Reading the interface of a minibinder against a bacterial monooxygenase

The starting design was a 73-residue minibinder that laid two helices against an antibiotic biosynthesis monooxygenase from Xanthomonadales. All structures and binding effects described here came from prediction, with no laboratory testing.

Target sequence: MSAGDAGIGLVVLYRWRLRPGAEDAFVQAWREITETLLRHGSFGSRLHRGDDGLWYGYAQWPDAATRAAATAAGAVDPALFARMSACIEASFPEIALAPVADLLRLPHNPTPG

Starting binder sequence: NPDPGSANRQRVMALLLRLYDRAERMLRREERRRRRAGAPPGEDSELARRLRALLARITKRMWDQVFSSPADQ

Backbone model:
């Protein structure tokens, strides 16, 4: 169990169905939003295409208060939300996850030293 | 499917963008007014405080449209 040691107190899982043909635009908006959030306390995100036809986003934060503050700071350009929204056919409710164990291994980076 | 309408989401987003732009312009104008009047940096007038709160609510609404955060309703 590494949640307290790693400082990750909140994970959020997102799910979408995208409008056909809008995938590249969605990825670009997601990237730009994540880059902004990394400057505002986010621990980053991963974006995935599921084999069920949905797209899955995974985002890490130190806690819910940090995420709420990043939202409230107005740091994300509102146009990015609009660009991302235009790509979405359906957006499913987010799932907040409390980390219990973190056993990930990165295959060939990073090199912290 | 918890999100019933792409067209409705886009309509709400357009409205939120217009509201955001208007509120942000008002906030910037109020901040300039206070600077010209010699107000200390970091001290908000009542109007600036209300505009920041409004921008925060609009930003949360935009966020909820894209990320489907649970509504308070």

The binder's first helix ran along the target from Ile88, whose backbone formed hydrogen bonds with binder Ser6 and Arg9, to Pro78, which met binder Leu17 and Tyr20. From the second helix, Met62, Trp63, Val66 and Phe67 covered a largely hydrophobic patch including target Trp16, Phe81 and Met84. The following loop hydrogen-bonded to target Ser91 and Glu94. Each variant below carried replacements in the binder and was compared with the best design so far.

Asp3→Ser/Tyr20→His was predicted to improve binding and became the best design so far. Asp3 had lacked a lasting partner, whereas Ser3 made a backbone hydrogen bond to target Glu89. Removing a negative charge near that glutamate may have helped, although His20, which kept the contact with target Pro78, could also have contributed.

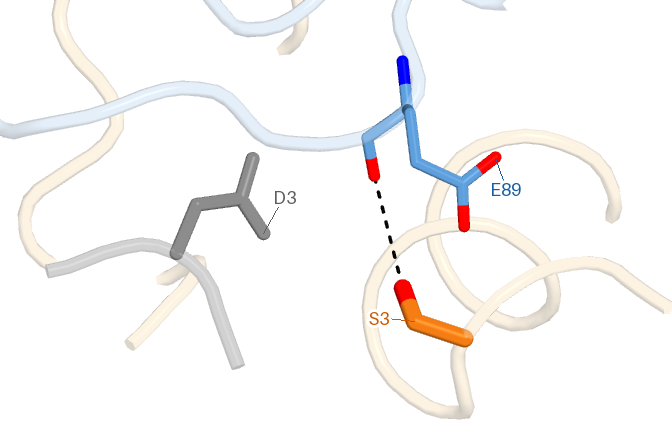
Asp3→Ser near target Glu89, with the old binder superimposed on the new pose, the old side chain gray, the new one orange and target residues blue. Dashes in these pictures mark polar contacts in a single prediction; only those that persist from model to model count as bonds in the text.

Ser3→Met/Leu17→Phe/His20→Trp ranked worse. Met3 gave up the hydrogen bond to target Glu89 and lay against Phe92. Phe17 shifted from target Ala82 to Ala79, while both new rings touched Pro78. This surface of small side chains may have offered little for larger aromatics to grip.

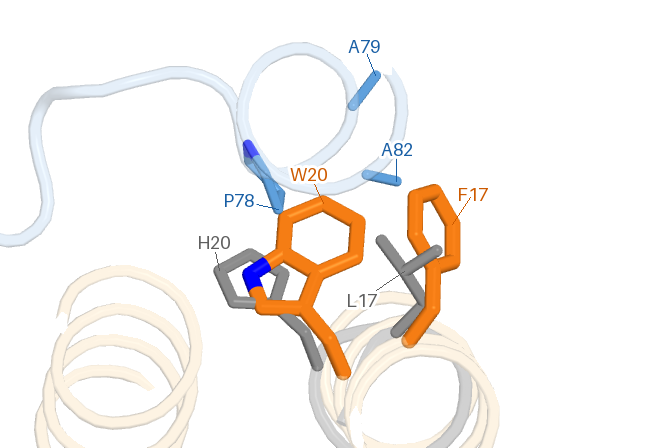
Leu17→Phe and His20→Trp beside target Pro78, Ala79 and Ala82.

Ala56→Gly/Val66→Met/Phe67→Tyr was a poorer predicted binder. Gly56 lost a faint contact with target Ala72, and glycine tends to destabilize helices. Met66 no longer packed against target Ser85 or Ile88, and Tyr67 lacked the phenylalanine's contacts with target Trp30, Ile33 and Phe81. Any of these changes could have been responsible.

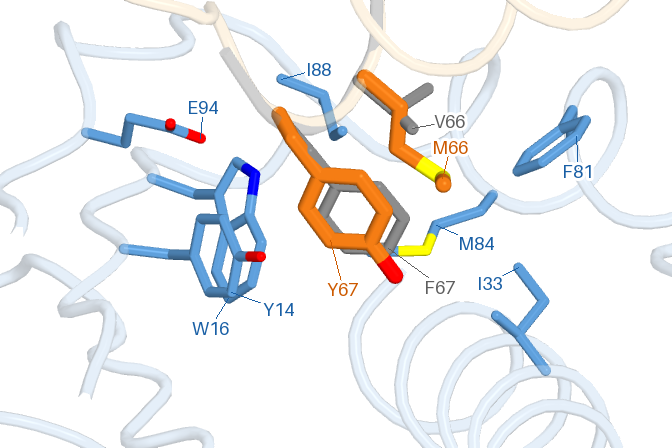
Phe67→Tyr and Val66→Met among target Tyr14, Trp16, Ile33, Phe81, Met84 and Ile88.

With Ser3→Lys/Ser6→Tyr/Thr59→Leu, the modelled interaction got stronger, and all three replacements were carried forward. Tyr6 spread across target Arg19, Ala86 and Ile88 and hydrogen-bonded to the Ala86 backbone, while binder Arg9 gained bonds to target Ser85. Leu59 reached beyond target Gly74 to the nonpolar rings of Pro78 and Phe81. Since Lys3 found no regular partner, the added packing at positions 6 and 59 seemed the likelier explanation.

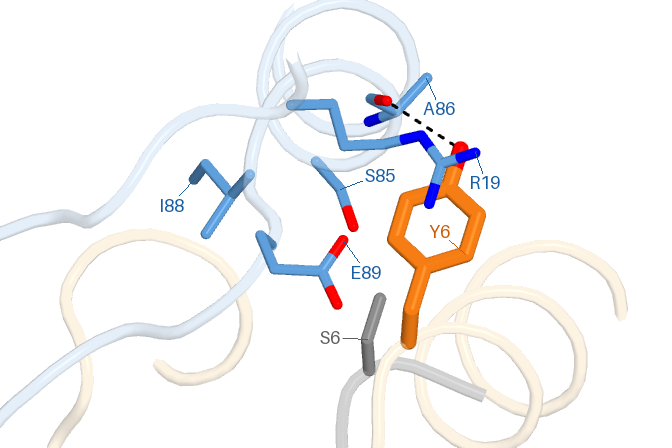
Ser6→Tyr with target Arg19, Ser85, Ala86, Ile88 and Glu89.

Tyr6→Ile/Arg9→Lys/Val66→Gly ranked far worse. Ile6 touched only target Glu89, and Lys9 kept none of the arginine's hydrogen bonds to target Ser85 and Ile88. Gly66, having no side chain, could not replace the valine's packing against target Phe81, Met84 and Ser85. Both helices thus lost contacts together.

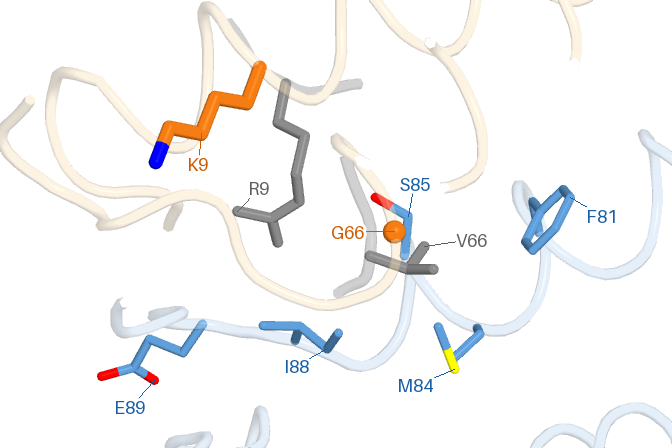
Val66→Gly and Arg9→Lys near target Phe81, Met84, Ser85, Ile88 and Glu89.

Tyr6→Leu/Gln65→Arg/Phe67→Met was predicted to impair binding severely. Leu6 only grazed target Arg19 and Ile88, and Arg65 added just a light touch on target Ser91. Met67 exchanged target Trp16 for Trp30, putting a flexible chain where a flat ring had met aromatic neighbors. Losing either binder ring could have been costly.

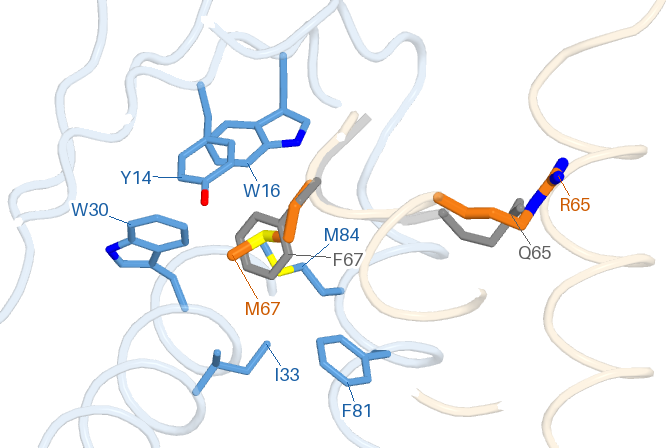
Phe67→Met and Gln65→Arg with target Tyr14, Trp16, Trp30, Ile33, Phe81 and Met84.

Tyr6→Ala/Met62→Leu/Trp63→Phe was a much poorer predicted binder. Ala6 was too short to cover the tyrosine's site, and binder Gln10 lost its hydrogen bonds to target Ser85. Phe63 traded target Leu37 for Arg67. Leu62 kept the methionine's partners, target Pro78 and Phe81.

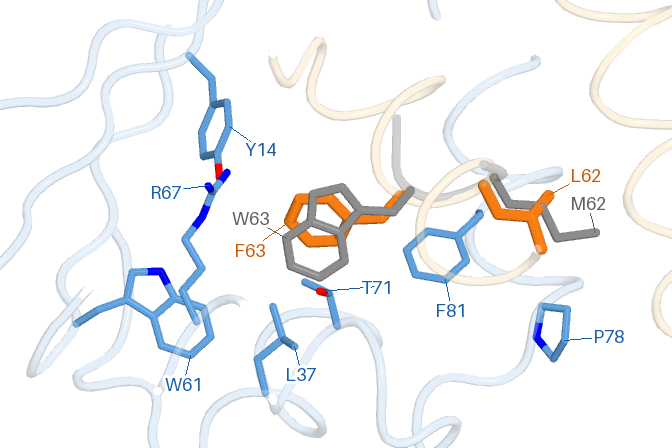
Trp63→Phe and Met62→Leu among target Leu37, Arg67, Thr71, Pro78 and Phe81.

Arg9→Lys/Val66→Ile was predicted to be tolerated, ranking about level, and was not kept. Lys9 again lacked the arginine's hydrogen bonds. Ile66, β-branched like valine, preserved the existing contacts and added target Ile88. Either the arginine's bonds mattered little or the extra packing offset their loss.

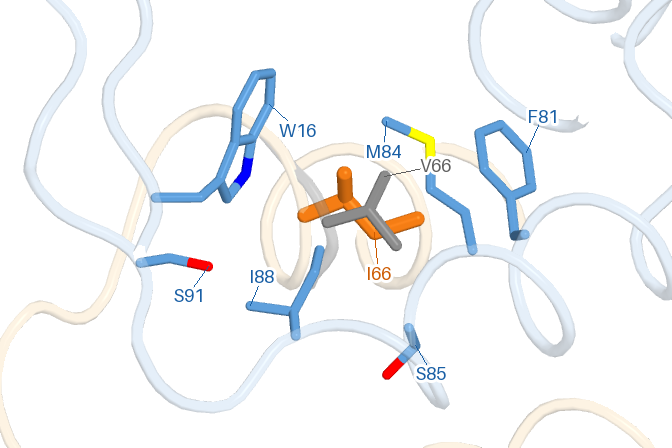
Val66→Ile with target Trp16, Phe81, Met84, Ser85, Ile88 and Ser91.

Under Tyr6→Trp/Leu59→Thr/Val66→Glu, the modelled interaction got weaker. Trp6 retained target Arg19 and the bond to Ala86 but missed Ile88, and Thr59 lost target Pro78. Glu66 hydrogen-bonded to target Ser85, yet gave up Phe81 and the backbone bond to Trp16. A charged group was probably ill suited to this mostly nonpolar site.

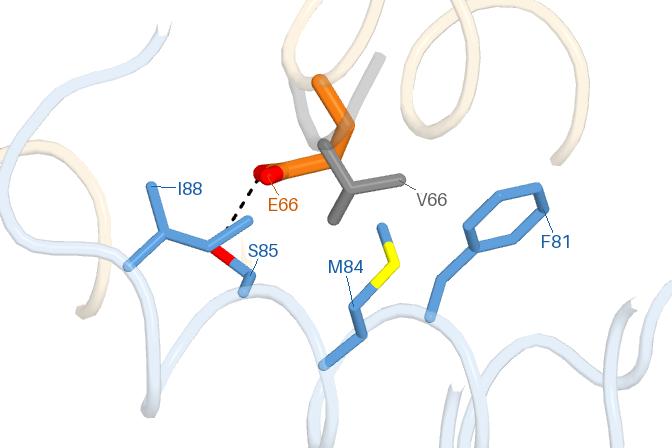
Val66→Glu beside target Phe81, Met84, Ser85 and Ile88.

Tyr6→Ala/Trp63→Phe ranked worse. Ala6 merely brushed target Ile88 and Glu89, binder Arg9 lost its bonds to target Ser85, and Phe63 no longer reached target Leu37. The decline was smaller than when the same pair had come with Met62→Leu. This suggested that leucine at position 62 carried its own cost, which its unchanged partners did not explain.

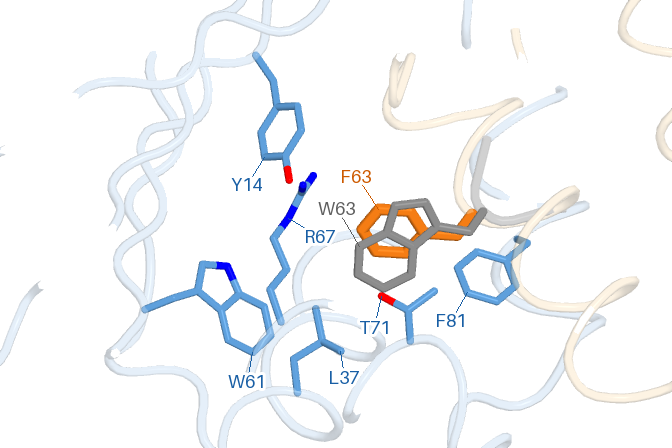
Trp63→Phe with target Tyr14, Leu37, Trp61, Arg67, Thr71 and Phe81.

Tyr6→Leu/Leu59→Thr was predicted to be damaging. Leu6 made only glancing contacts, and the shorter, more polar Thr59 kept target Gly74 while losing Pro78 and Phe81. Binder Arg9 and Gln10 also lost hydrogen bonds to target Ser85, hinting that the tyrosine had helped position this stretch of helix.

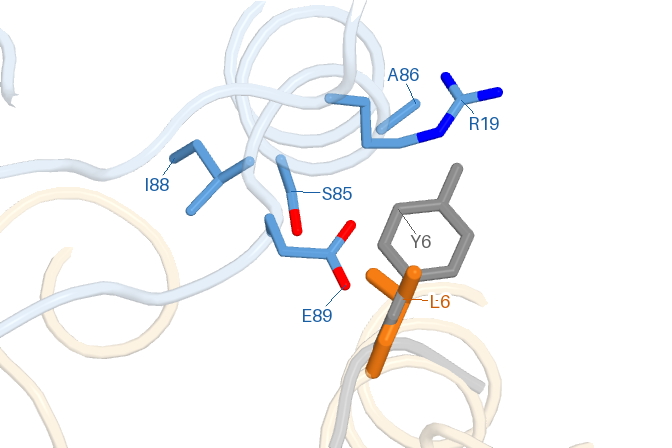
Tyr6→Leu near target Arg19, Ser85, Ala86, Ile88 and Glu89.

The modelled interaction weakened sharply with Tyr6→Gln/Val66→Ala. Although glutamine can form hydrogen bonds, Gln6 did not reproduce the one to target Ala86. Ala66 kept its backbone bond to target Trp16 and its contact with Phe81, but fell short of Met84 and Ser85. Reduced packing at both positions was a plausible cause.

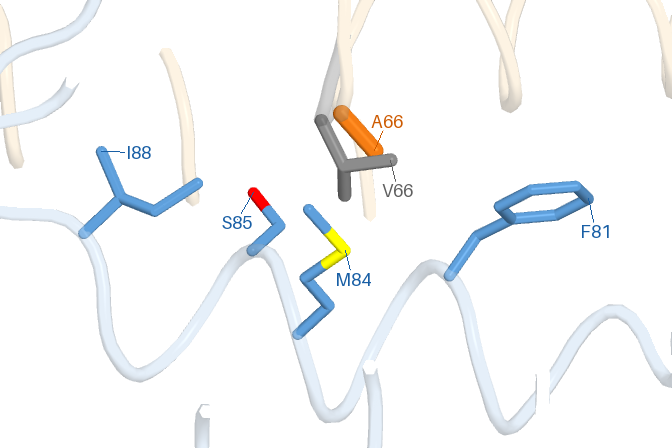
Val66→Ala beside target Phe81, Met84, Ser85 and Ile88.

Arg9→Gln/Leu59→Met/Val66→Leu ranked worse. Gln9 still hydrogen-bonded to target Ser85 but lost Ile88, while Met59 and Leu66 kept their predecessors' partners. As Lys9 had lost more in a variant that ranked level, the contacts did not readily explain this result. Side-chain shape may have mattered.

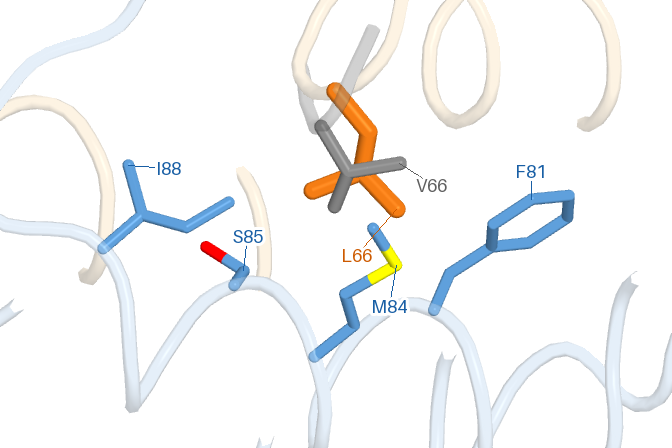
Val66→Leu with target Phe81, Met84, Ser85 and Ile88.

Leu17→Val/His20→Phe/Ala56→Met was predicted to impair binding greatly. The shorter Val17 held target Ala82 but lost Pro78, which Phe20 still touched and Met56 only skimmed. Binder Arg9 also lost a bond to the backbone of target Ser85. These modest changes did not account well for so large a decline.

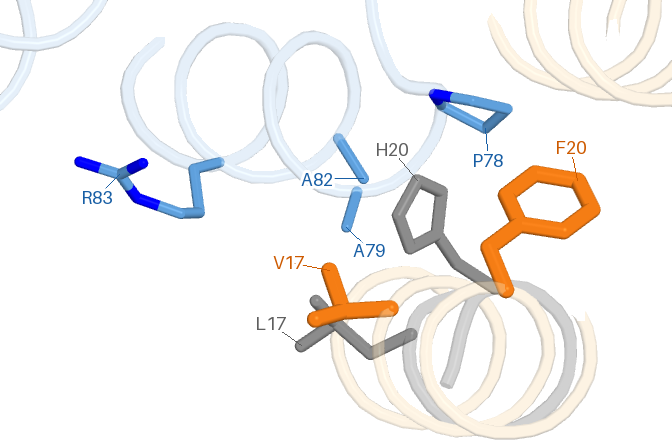
Leu17→Val and His20→Phe near target Pro78, Ala79, Ala82 and Arg83, with the old binder superimposed on the new pose.

Met13→Leu/Leu17→Ile/Gln65→Met was a poorer predicted binder. Packing against target Phe81 and Ala82 became marginal with Leu13, as did packing against target Pro78 and Ala82 with Ile17. Met65 scarcely reached target Ser91. The replacements in the first helix remained hydrophobic, so fit was a likelier problem than polarity.

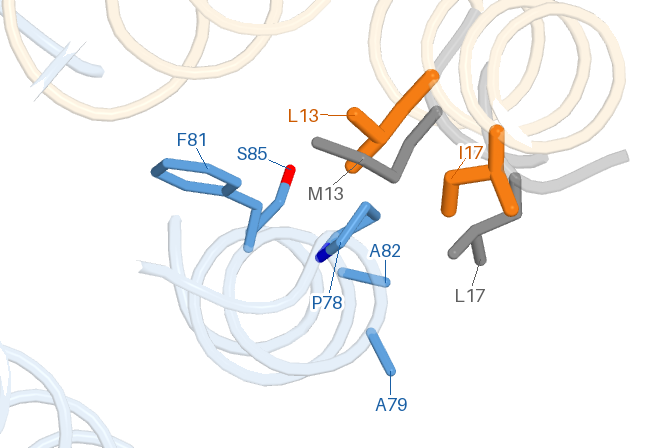
Met13→Leu and Leu17→Ile along target Pro78, Ala79, Phe81, Ala82 and Ser85.

Leu59→Tyr/Trp63→Ser/Ser68→Leu left predicted binding about unchanged and was not adopted. Ser63 lost target Leu37 and Thr71, but Tyr59 picked up Thr71 and hydrogen-bonded to the backbone of target Ala75 and Val76. Leu68 lay along target Ser91, Phe92 and Pro93. These gains may have compensated for removing the large tryptophan.

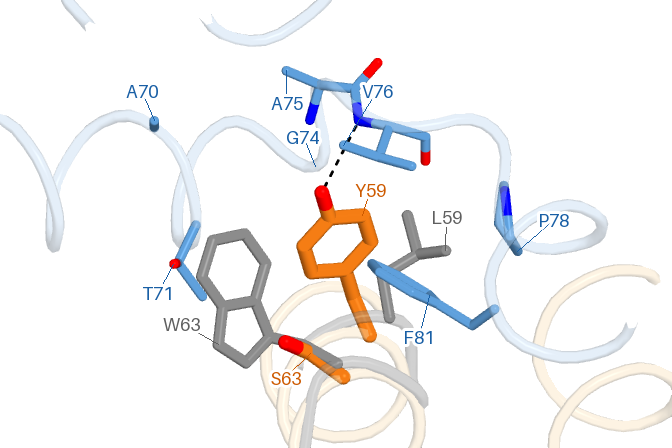
Leu59→Tyr and Trp63→Ser with target Thr71, Gly74, Ala75, Val76, Pro78 and Phe81.

Lys3→Ser/Gly5→Gln/Phe67→Tyr was predicted to be advantageous and became the best design so far. Ser3 hydrogen-bonded to target Glu89, which binder Tyr6 now also touched. Gln5 had no persistent target contact, though replacing glycine may have steadied the helix. Tyr67 kept the same partners, target Tyr14, Trp16 and Met84. Having also appeared in a poorer variant, it could not be credited with the gain.

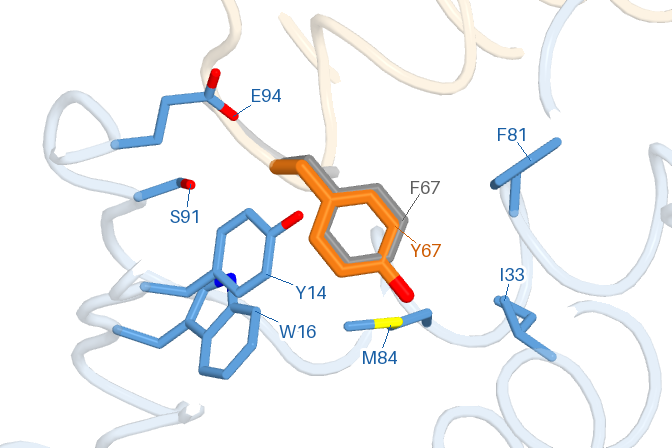
Phe67→Tyr among target Tyr14, Trp16, Ile33, Phe81, Met84, Ser91 and Glu94.

Pro2→Leu/Leu59→Asn/Trp63→Phe ranked about the same and was set aside. Position 2 stayed at the fringe of target Arg19. Asn59 gave up target Pro78 and Phe81 but hydrogen-bonded to the Val76 backbone, perhaps a fair exchange. Phe63 retained target Thr71 and Phe81 without reaching Leu37.

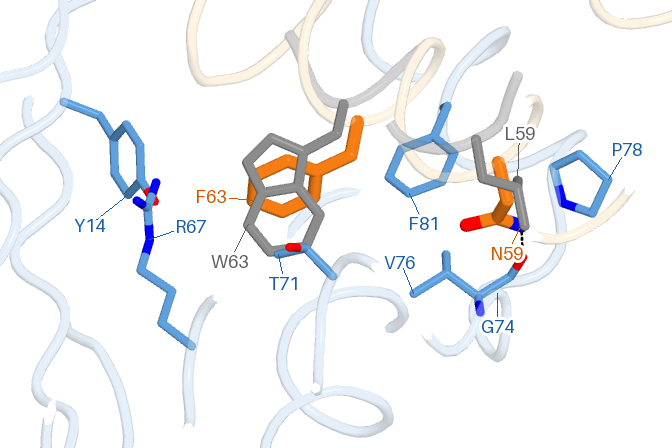
Trp63→Phe and Leu59→Asn near target Thr71, Gly74, Val76, Pro78 and Phe81.

Lys60→Ser/Trp63→Phe/Ser68→Ala was predicted to be tolerated, with no clear gain, and was not kept. Ser60 had little contact with target Thr71, and Phe63 swapped target Leu37 for Arg67. Ala68 lost the serine's hydrogen bonds to target Ser91 and Glu94, suggesting that this loop network was not essential.

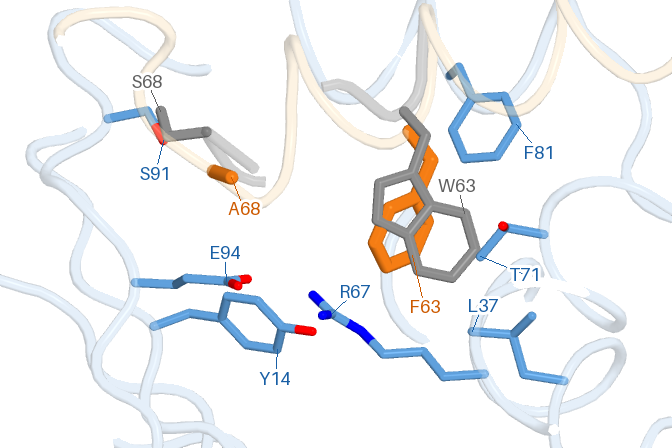
Trp63→Phe and Ser68→Ala with target Leu37, Arg67, Thr71, Phe81, Ser91 and Glu94.

The best design overall came from the Lys3→Ser/Gly5→Gln/Phe67→Tyr variant. It differed from the start by Asp3→Ser/Gly5→Gln/Ser6→Tyr/Tyr20→His/Thr59→Leu/Phe67→Tyr, ranked far better, and had a confidently predicted interface.

Final binder sequence: NPSPQYANRQRVMALLLRLHDRAERMLRREERRRRRAGAPPGEDSELARRLRALLARILKRMWDQVYSSPADQ

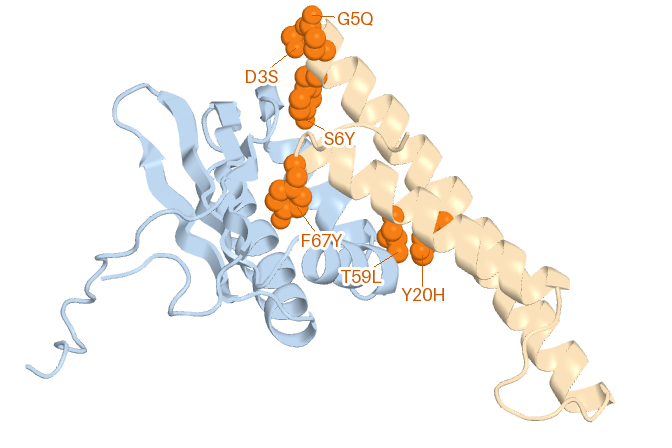
The whole final complex, with the target pale blue, the binder pale orange and side chains that differ from the start as orange spheres.

Because replacements came in groups, the lessons rested on recurring patterns. On the binder's first helix, the predictions favored Tyr6, whose ring covered target Arg19 and Ile88 while the residue hydrogen-bonded to Ala86. Every variant that replaced it ranked worse, even with tryptophan. Nearby, they favored Ser3 beside target Glu89, with binder Arg9 and Gln10 bonding to target Ser85, although Lys9 was tolerated alongside Ile66. Binder Met13, Leu17 and His20 suited the target surface from Pro78 to Ala82, where variants with bulkier or differently branched side chains fared worse.

On the second helix, the predictions favored hydrophobic cover for target Trp16, Phe81 and Met84, supplied by Met62, a β-branched valine or isoleucine at 66, and phenylalanine or tyrosine at 67. Binder position 59 accepted either leucine packing against target Pro78 and Phe81 or a side chain that hydrogen-bonded to the backbone around target Val76. Binder positions 60, 63 and 68 appeared more forgiving. The choices to avoid, as far as these predictions went, were removing Tyr6, placing leucine at 62, using a tiny, charged or differently shaped side chain at 66, and giving up the aromatic ring at 67.